Tuning a helical minibinder against a DUF3617 family protein

The target was a DUF3617 family protein from Rhodobacterales: MRRTMSCLLMCLLASPAFAGPFDGRWELDPASCGAVYSEARVAIADDRIGFVESACRLTNPTAIRGMDSAVLYDMECSGEGMMECSGEGMTWSERILLARDGEAGLLIYSRGFASRRQRCPES

The starting design was a minibinder of 71 residues: QSDEEIKELAKSLIKDIKKYIEQGDFHSVRKLENIEYPAVALASSTNPEIRELAKQSRRLGIKARALEDKQ

Here is the predicted structure of the unmutated complex.
Amino acid sequence: MRRTMSCLLMCLLASPAFAGPFDGRWELDPASCGAVYSEARVAIADDRIGFVESACRLTNPTAIRGMDSAVLYDMECSGEGMMECSGEGMTWSERILLARDGEAGLLIYSRGFASRRQRCPES
Amino acid sequence: QSDEEIKELAKSLIKDIKKYIEQGDFHSVRKLENIEYPAVALASSTNPEIRELAKQSRRLGIKARALEDKQ
């Protein structure tokens, strides 16, 4: 049954896609989820984290013993659409800790400061 | 925390960030970003004047992060 085995193998190779643990659209205030603009919006998909005018790559995920909901990353960023301050795109790197706070909460710690976002509904 | 108080905070934030960038004091910029900016950012969702100030301060913060990283 080569055709049947091939179909089963393709199904197995096409493992169910899992959203990363922090994937989502995140806001300081859920009332902003439908807004065209939100200064504090954070969007995460897989290894990408986006802020209003900057985009970052998350690398080197590090698990933290005793903190199953948290992952520490290297974060490599570029800022785009800079207009008045420099007129150029900017790049930087930093360490960032991301942690879930239940289904609706995201904790962000970087540069000595922690903040919290709430998940926006998909629709 | 009225919108007028937050607007004045936002103006002060921009002034201070510019000063610290000129001085190369990126640590102080980072402190201001973490302490004062979130209140400004939240209010910017409903107040267009605060929104423009928030954009200015964020863009300065991005510049500061990039300058600090290049040292």

The site combined loops and strands. The target's loops presented two acids, E39 and E53, along with L28, Y37, M90 and R111, while its strands supplied the aromatic rings of W92 and F113. The binder's second helix lay against R111, F113, E39 and L28, and its third ran from target Y37 past the acids to M90 and W92. Both chains started with a tyrosine at position 37, so it pays to keep the two apart.

All structures and binding effects described here were predicted by computation, and none was measured at the bench. Each trial mutated the working design, meaning the best one up to that point.

The first trial changed the binder from D to S at position 69, and the predicted outcome for binding was essentially no change. Like the aspartate, the serine on the third helix rested against target W92 and hydrogen-bonded to the backbone of target S93. A small polar group apparently sufficed, with or without a charge. The working design kept D69.

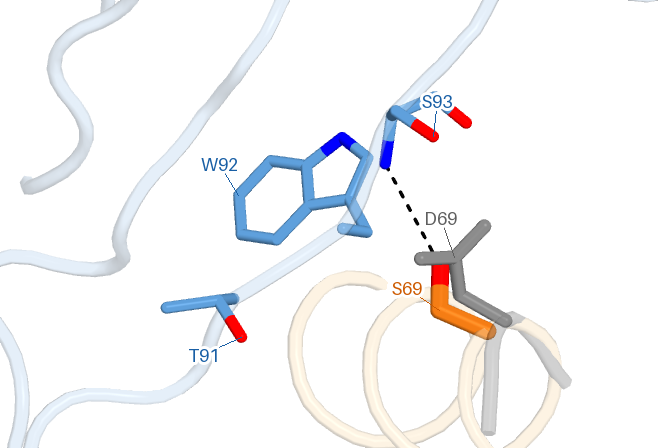
D to S at position 69 beside target T91, W92 and S93, with the old side chain in gray, the new one in orange and target residues in blue. In every panel, a dashed line is a polar contact in that particular model; the text counts only contacts that most of the models share.

In the second trial, R to F at position 30 appeared beneficial to predicted binding. The arginine, on the second helix, had leaned against target R111. Phenylalanine kept that contact and also reached target F113, as did binder H27. An aromatic ring probably suited this patch because it could lie against both a guanidinium group and another ring without bringing two positive charges together. F30 was carried forward.

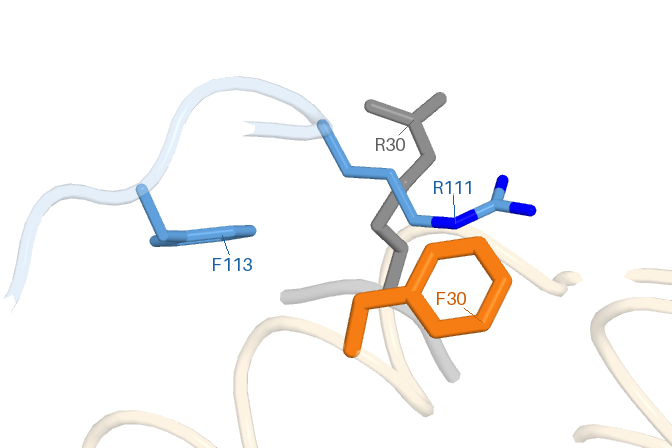
R to F at position 30, with target R111 and F113.

The third trial combined F to R at position 30, K to I at position 31 and Y to F at position 37. According to the model, this greatly decreased binding, and the binder could no longer be placed reliably. Binder F30 and K31 had both touched target F113, and binder Y37 had hydrogen-bonded to the backbone of target E39 and A40. Undoing the previous gain likely contributed, but the three effects could not be separated.

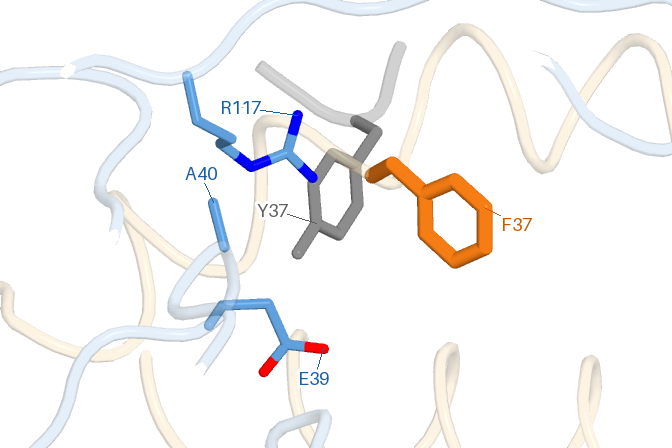
Y to F at position 37, overlaid on the earlier pose, with target E39, A40 and R117.

The fourth trial made one change, N to H at position 34, and the computed outcome was an improvement. Both side chains met target F113 from the second helix, though the imidazole may have offered that ring a broader face. Farther away, binder R58 regained a hydrogen bond to target Y37 and a salt bridge to target E53, so the benefit may not have been purely local. H34 joined the working design.

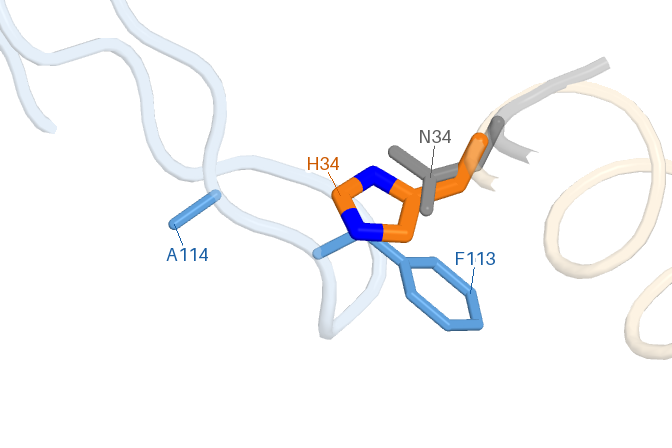
N to H at position 34, with target F113 and A114.

S to V at position 45, the fifth trial, appeared strongly detrimental to predicted binding. This second-helix serine had made no consistent contact with the target, yet the valine variant had no dependable bound arrangement. The contacts did not explain the loss.

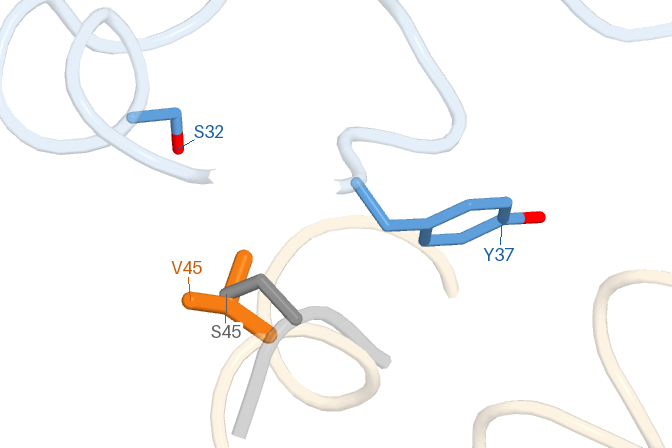
S to V at position 45, superimposed on the earlier pose, near target S32 and Y37.

According to the model, R to D at position 65 sharply decreased binding in the sixth trial. The arginine, on the third helix, had lain against target W92 and R111 despite sharing the latter's charge. An acid might have seemed the natural partner for R111, but the variant found no convincing position on the target. Aspartate was perhaps too short to replace the surface that arginine had provided.

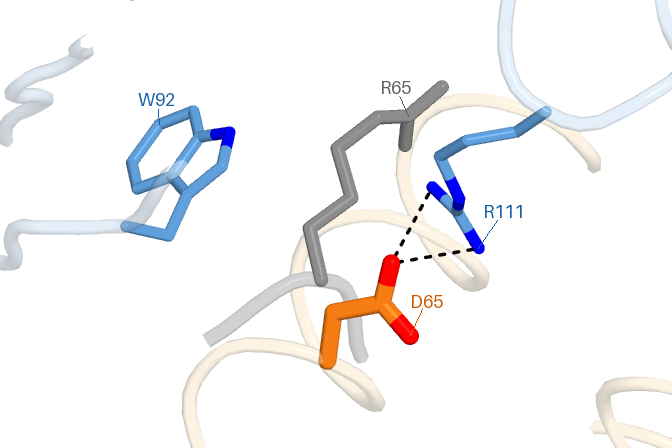
R to D at position 65, with target W92 and R111.

The seventh trial introduced L to D at position 42, and the predicted result was a steep decline. The leucine had formed a hydrophobic contact between the second helix and target L28, and with aspartate the complex became uncertain. Pressing a carboxylate against a nonpolar side chain would strip away its water and offer little in return, a plausible reason for the loss.

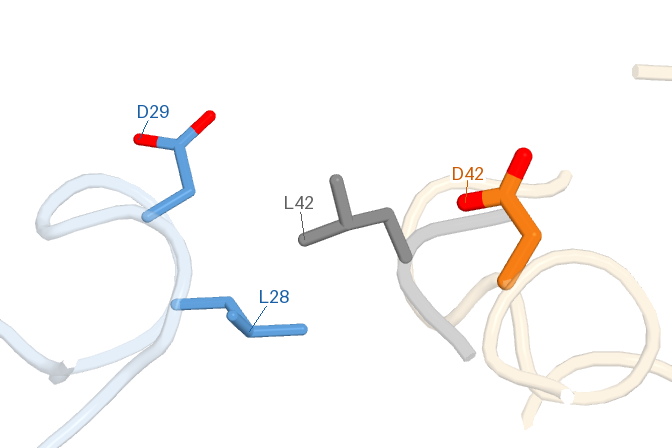
L to D at position 42, overlaid on the earlier pose, with target L28 and D29.

In the eighth trial, Y to F at position 37, S to V at position 45 and R to H at position 51 together appeared highly detrimental to modelled binding. Binder Y37 had hydrogen-bonded to target E39, and binder R51 had touched target Y37, but the new contacts could not be established. Since V45 had been very damaging alone, this trial said little about its companions.

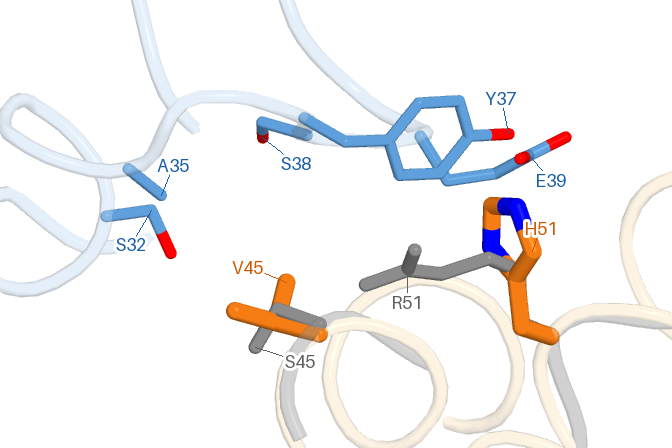
S to V at position 45 and R to H at position 51, placed on the earlier pose, with target S32, A35, Y37, S38 and E39.

The ninth trial brought together K to R at position 31, Y to F at position 37 and E to R at position 68. In the model, they greatly weakened binding and left no trustworthy complex. Binder K31 had contacted target F113, binder Y37 had bonded to target E39, and binder E68 had formed a salt bridge with target R111. Turning that ion pair into two arginines was a reasonable suspect, although the mutation was never tested alone.

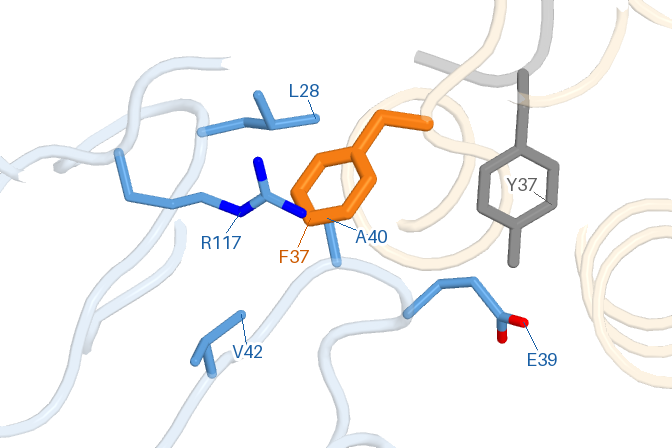
Y to F at position 37, superimposed on the earlier pose, among target L28, E39, A40, V42 and R117.

The tenth trial changed E to K at position 8, H to Q at position 34 and Y to F at position 37. The predicted outcome was a large decline, with the binder's placement unresolved. Position 8, on the first helix, had had no lasting contact with the target. The other mutations removed the ring facing target F113 and the hydroxyl near target E39, and none of the three could be singled out.

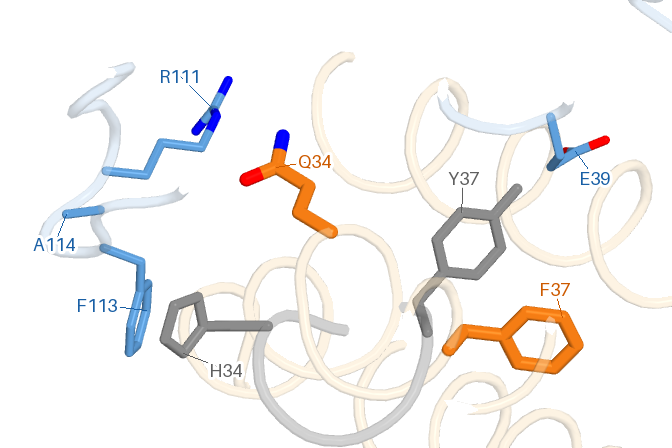
H to Q at position 34 and Y to F at position 37, overlaid on the earlier pose, with target E39, R111, F113 and A114.

In the eleventh trial, I to M at position 17, Y to F at position 37 and R to H at position 51 together appeared beneficial to predicted binding. On the third helix, H51 preserved the arginine's contact with target Y37 and added packing and a hydrogen bond to target E39. Binder F37 still lay against E39 but no longer hydrogen-bonded to it, while position 17, on the first helix, engaged the target consistently in neither form. Binder R58 gave up its hydrogen bond to target Y37 and its packing against E39.

In effect, target E39 had exchanged one hydrogen-bond partner for another, which may have made the tyrosine hydroxyl dispensable. The same changes at 37 and 51 had been present in the eighth trial, strengthening the suspicion that V45 was the problem there. All three mutations entered the working design.

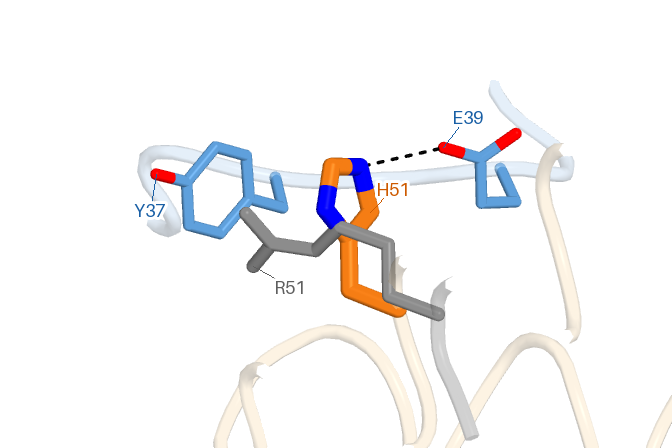
R to H at position 51, with target Y37 and E39.

According to the model, K to E at position 55 greatly reduced binding in the twelfth trial. The third-helix lysine had only grazed target E39 and E53, yet with glutamate no well-defined complex emerged. Charges act beyond direct contact, and another acid beside those two was probably repelled.

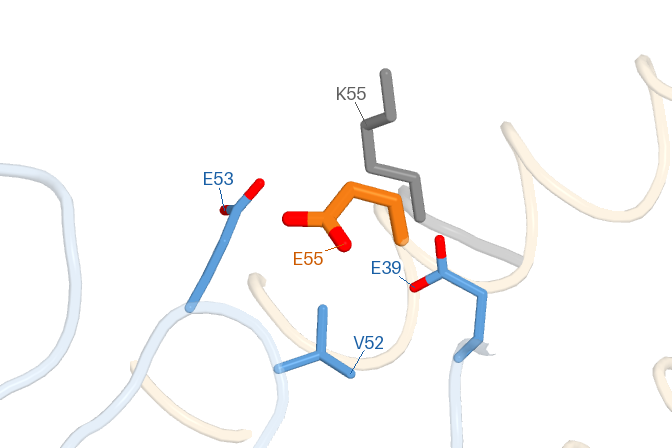
K to E at position 55, placed on the earlier pose, with target E39, V52 and E53.

The thirteenth trial changed K to R at position 55, R to K at position 58 and D to L at position 69, and the computed outcome was a severe decline. Binder R58 had formed salt bridges with target E39 and E53 and a hydrogen bond to the backbone of target V52, whereas lysine scarcely reached E39 and V52. Binder L69 stayed against target W92 but lost the bond to the S93 backbone. A new salt bridge from binder R55 to E53 and a contact from binder L42 to target D29 did not compensate. Losing the broad guanidinium at 58 seemed the likeliest cause, though it was not isolated.

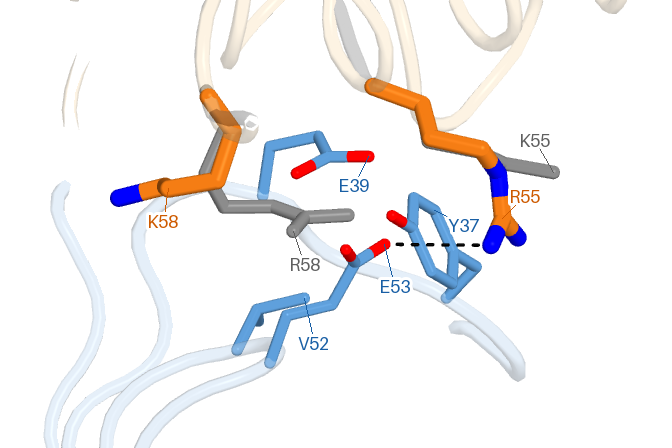
R to K at position 58 and K to R at position 55, with target Y37, E39, V52 and E53.

F to R at position 30, alone in the fourteenth trial, appeared very detrimental to predicted binding. Arginine still touched target R111 and F113 and even gained a salt bridge to target E94, but it set a positive charge close to R111, and binder R65 lost its contact with that residue. New contacts from binder L42 to target D29 and from binder R58 to the target E39 backbone did not rescue it. As in the second trial, the patch seemed to prefer a neutral ring.

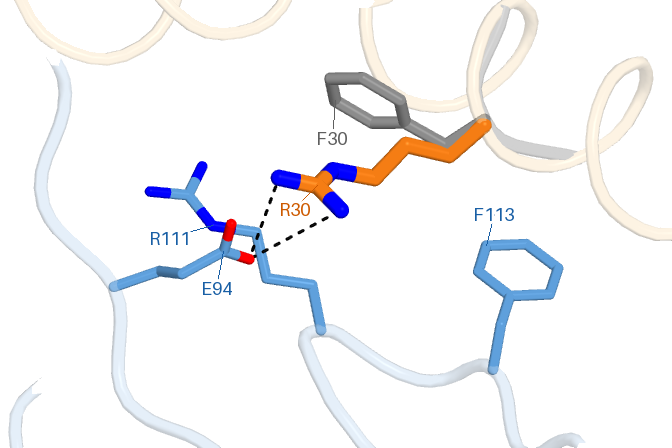
F to R at position 30, with target E94, R111 and F113.

In the fifteenth trial, the model indicated that H to R at position 51 decreased binding. Arginine retained the contact with target Y37, which binder K55 now touched too, but lost both the packing and the hydrogen bond to target E39. This single reversal showed that H51 had value of its own, probably because the compact ring placed a donor where E39 could use it.

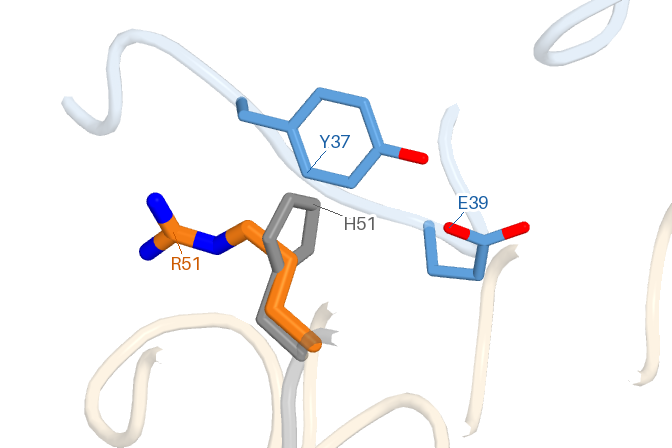
H to R at position 51, with target Y37 and E39.

The sixteenth trial substituted R to H at position 65, and the predicted outcome was a large decline. Histidine kept the contacts with target W92 and R111 and replaced the close pairing of like charges with a hydrogen bond. Elsewhere, binder P38, K55 and R58 picked up contacts with target E39, Y37 and S54, respectively. However, binder H34 left target F113, L42 left target L28, and H51 lost its hydrogen bond to E39. The shorter side chain may have reseated the binder at the expense of these distant interactions.

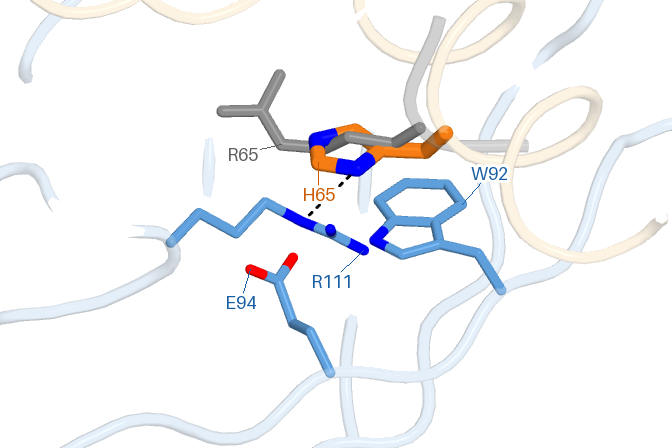
R to H at position 65, with target W92, E94 and R111.

In the seventeenth trial, H to N at position 34, S to V at position 45 and H to R at position 51 appeared strongly detrimental to computed binding, with no reliable complex to inspect. The histidines had engaged target F113, Y37 and E39, while S45 had by now just brushed target S32, A35 and Y37. Each incoming residue had been the poorer choice in a single-mutation comparison, so all three may have contributed.

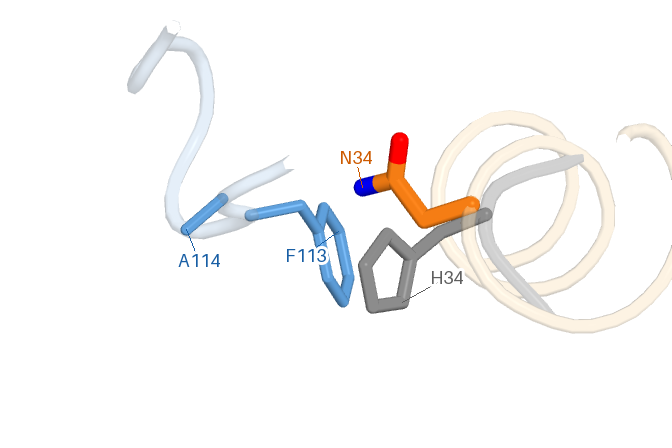
H to N at position 34, superimposed on the earlier pose, with target F113 and A114.

According to the model, R to I at position 65 sharply lowered binding in the eighteenth trial. Where arginine had spanned target W92 and R111, isoleucine left the binding mode undetermined, so hydrophobicity beside the tryptophan was evidently not enough. Taken with aspartate and histidine, this suggested a need for arginine's reach and flat, charged tip.

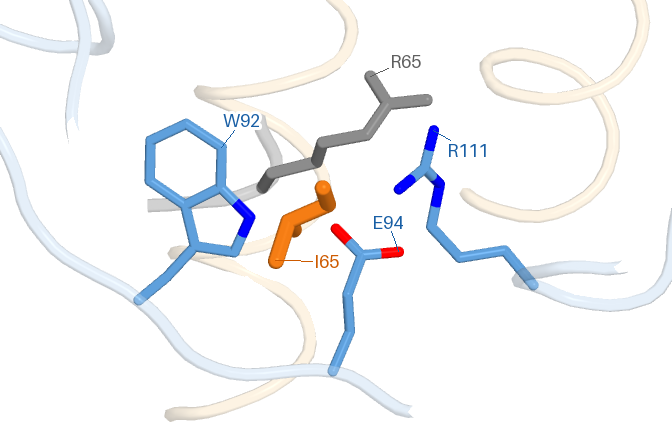
R to I at position 65, with target W92, E94 and R111.

The nineteenth trial changed K to E at position 63, and the predicted outcome was a steep decline. Like lysine, the third-helix glutamate lay against target M90, and it added a hydrogen bond to the backbone of target M82. Binder K55, Q56 and R58 also gained contacts, with target Y37, M82 and S54, respectively. These additions did not account for the loss, though extra negative charge may have been unwelcome at a site rich in acids.

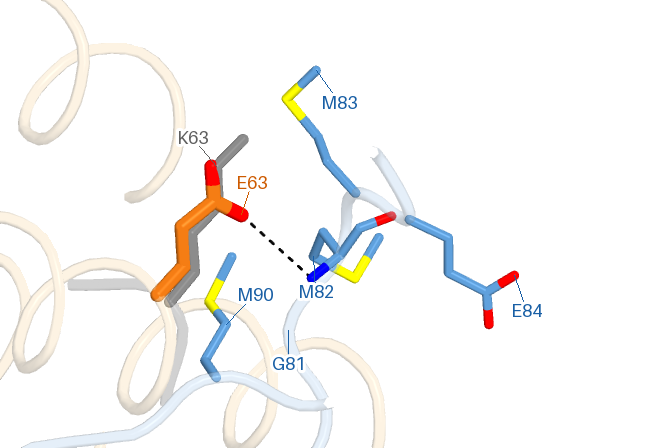
K to E at position 63, with target G81, M82, M83, E84 and M90.

The best design overall came from the eleventh trial: QSDEEIKELAKSLIKDMKKYIEQGDFHSVFKLEHIEFPAVALASSTNPEIHELAKQSRRLGIKARALEDKQ

It carried I to M at position 17, R to F at position 30, N to H at position 34, Y to F at position 37 and R to H at position 51. Its predicted binding was far better than that of the starting design, and its interface was modelled with confidence.

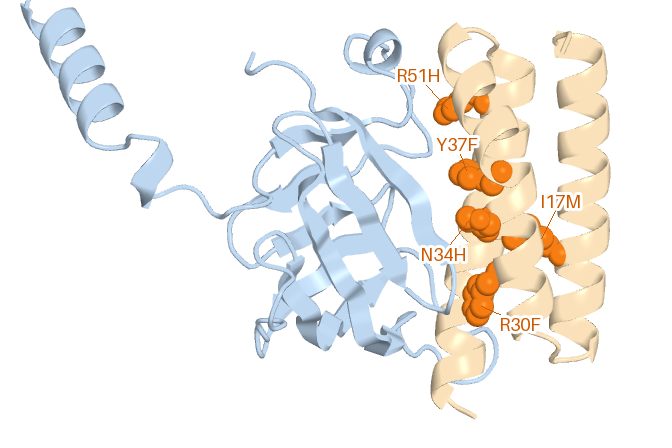
The whole final complex, with the target in pale blue, the binder in pale orange and the side chains that differ from the start as orange spheres.

On the binder's second helix, the predictions favored rings facing target R111 and F113, specifically phenylalanine at 30 and histidine at 34, and a hydrophobic leucine at 42 against target L28. On the third helix, they favored histidine at 51 to hydrogen-bond with target E39 and arginine at 65 across target W92 and R111, despite the neighboring like charge. Arginine at 58, bridging target E39 and E53, and glutamate at 68, paired with R111, also looked worth keeping, though that evidence came from combined mutations. Position 69 accepted either aspartate or serine as a partner for the target S93 backbone. Binder M17 and F37 were compatible with the best result but had no demonstrated benefit of their own.

The predictions argued against acids at binder positions 42, 55, 63 and 65, arginine at 30 or 51, valine at 45, and histidine or isoleucine at 65. An added salt bridge or hydrogen bond was no guarantee of a gain. The favored binder held its rings against target F113 while presenting donors and positive charge to the target's acidic loops.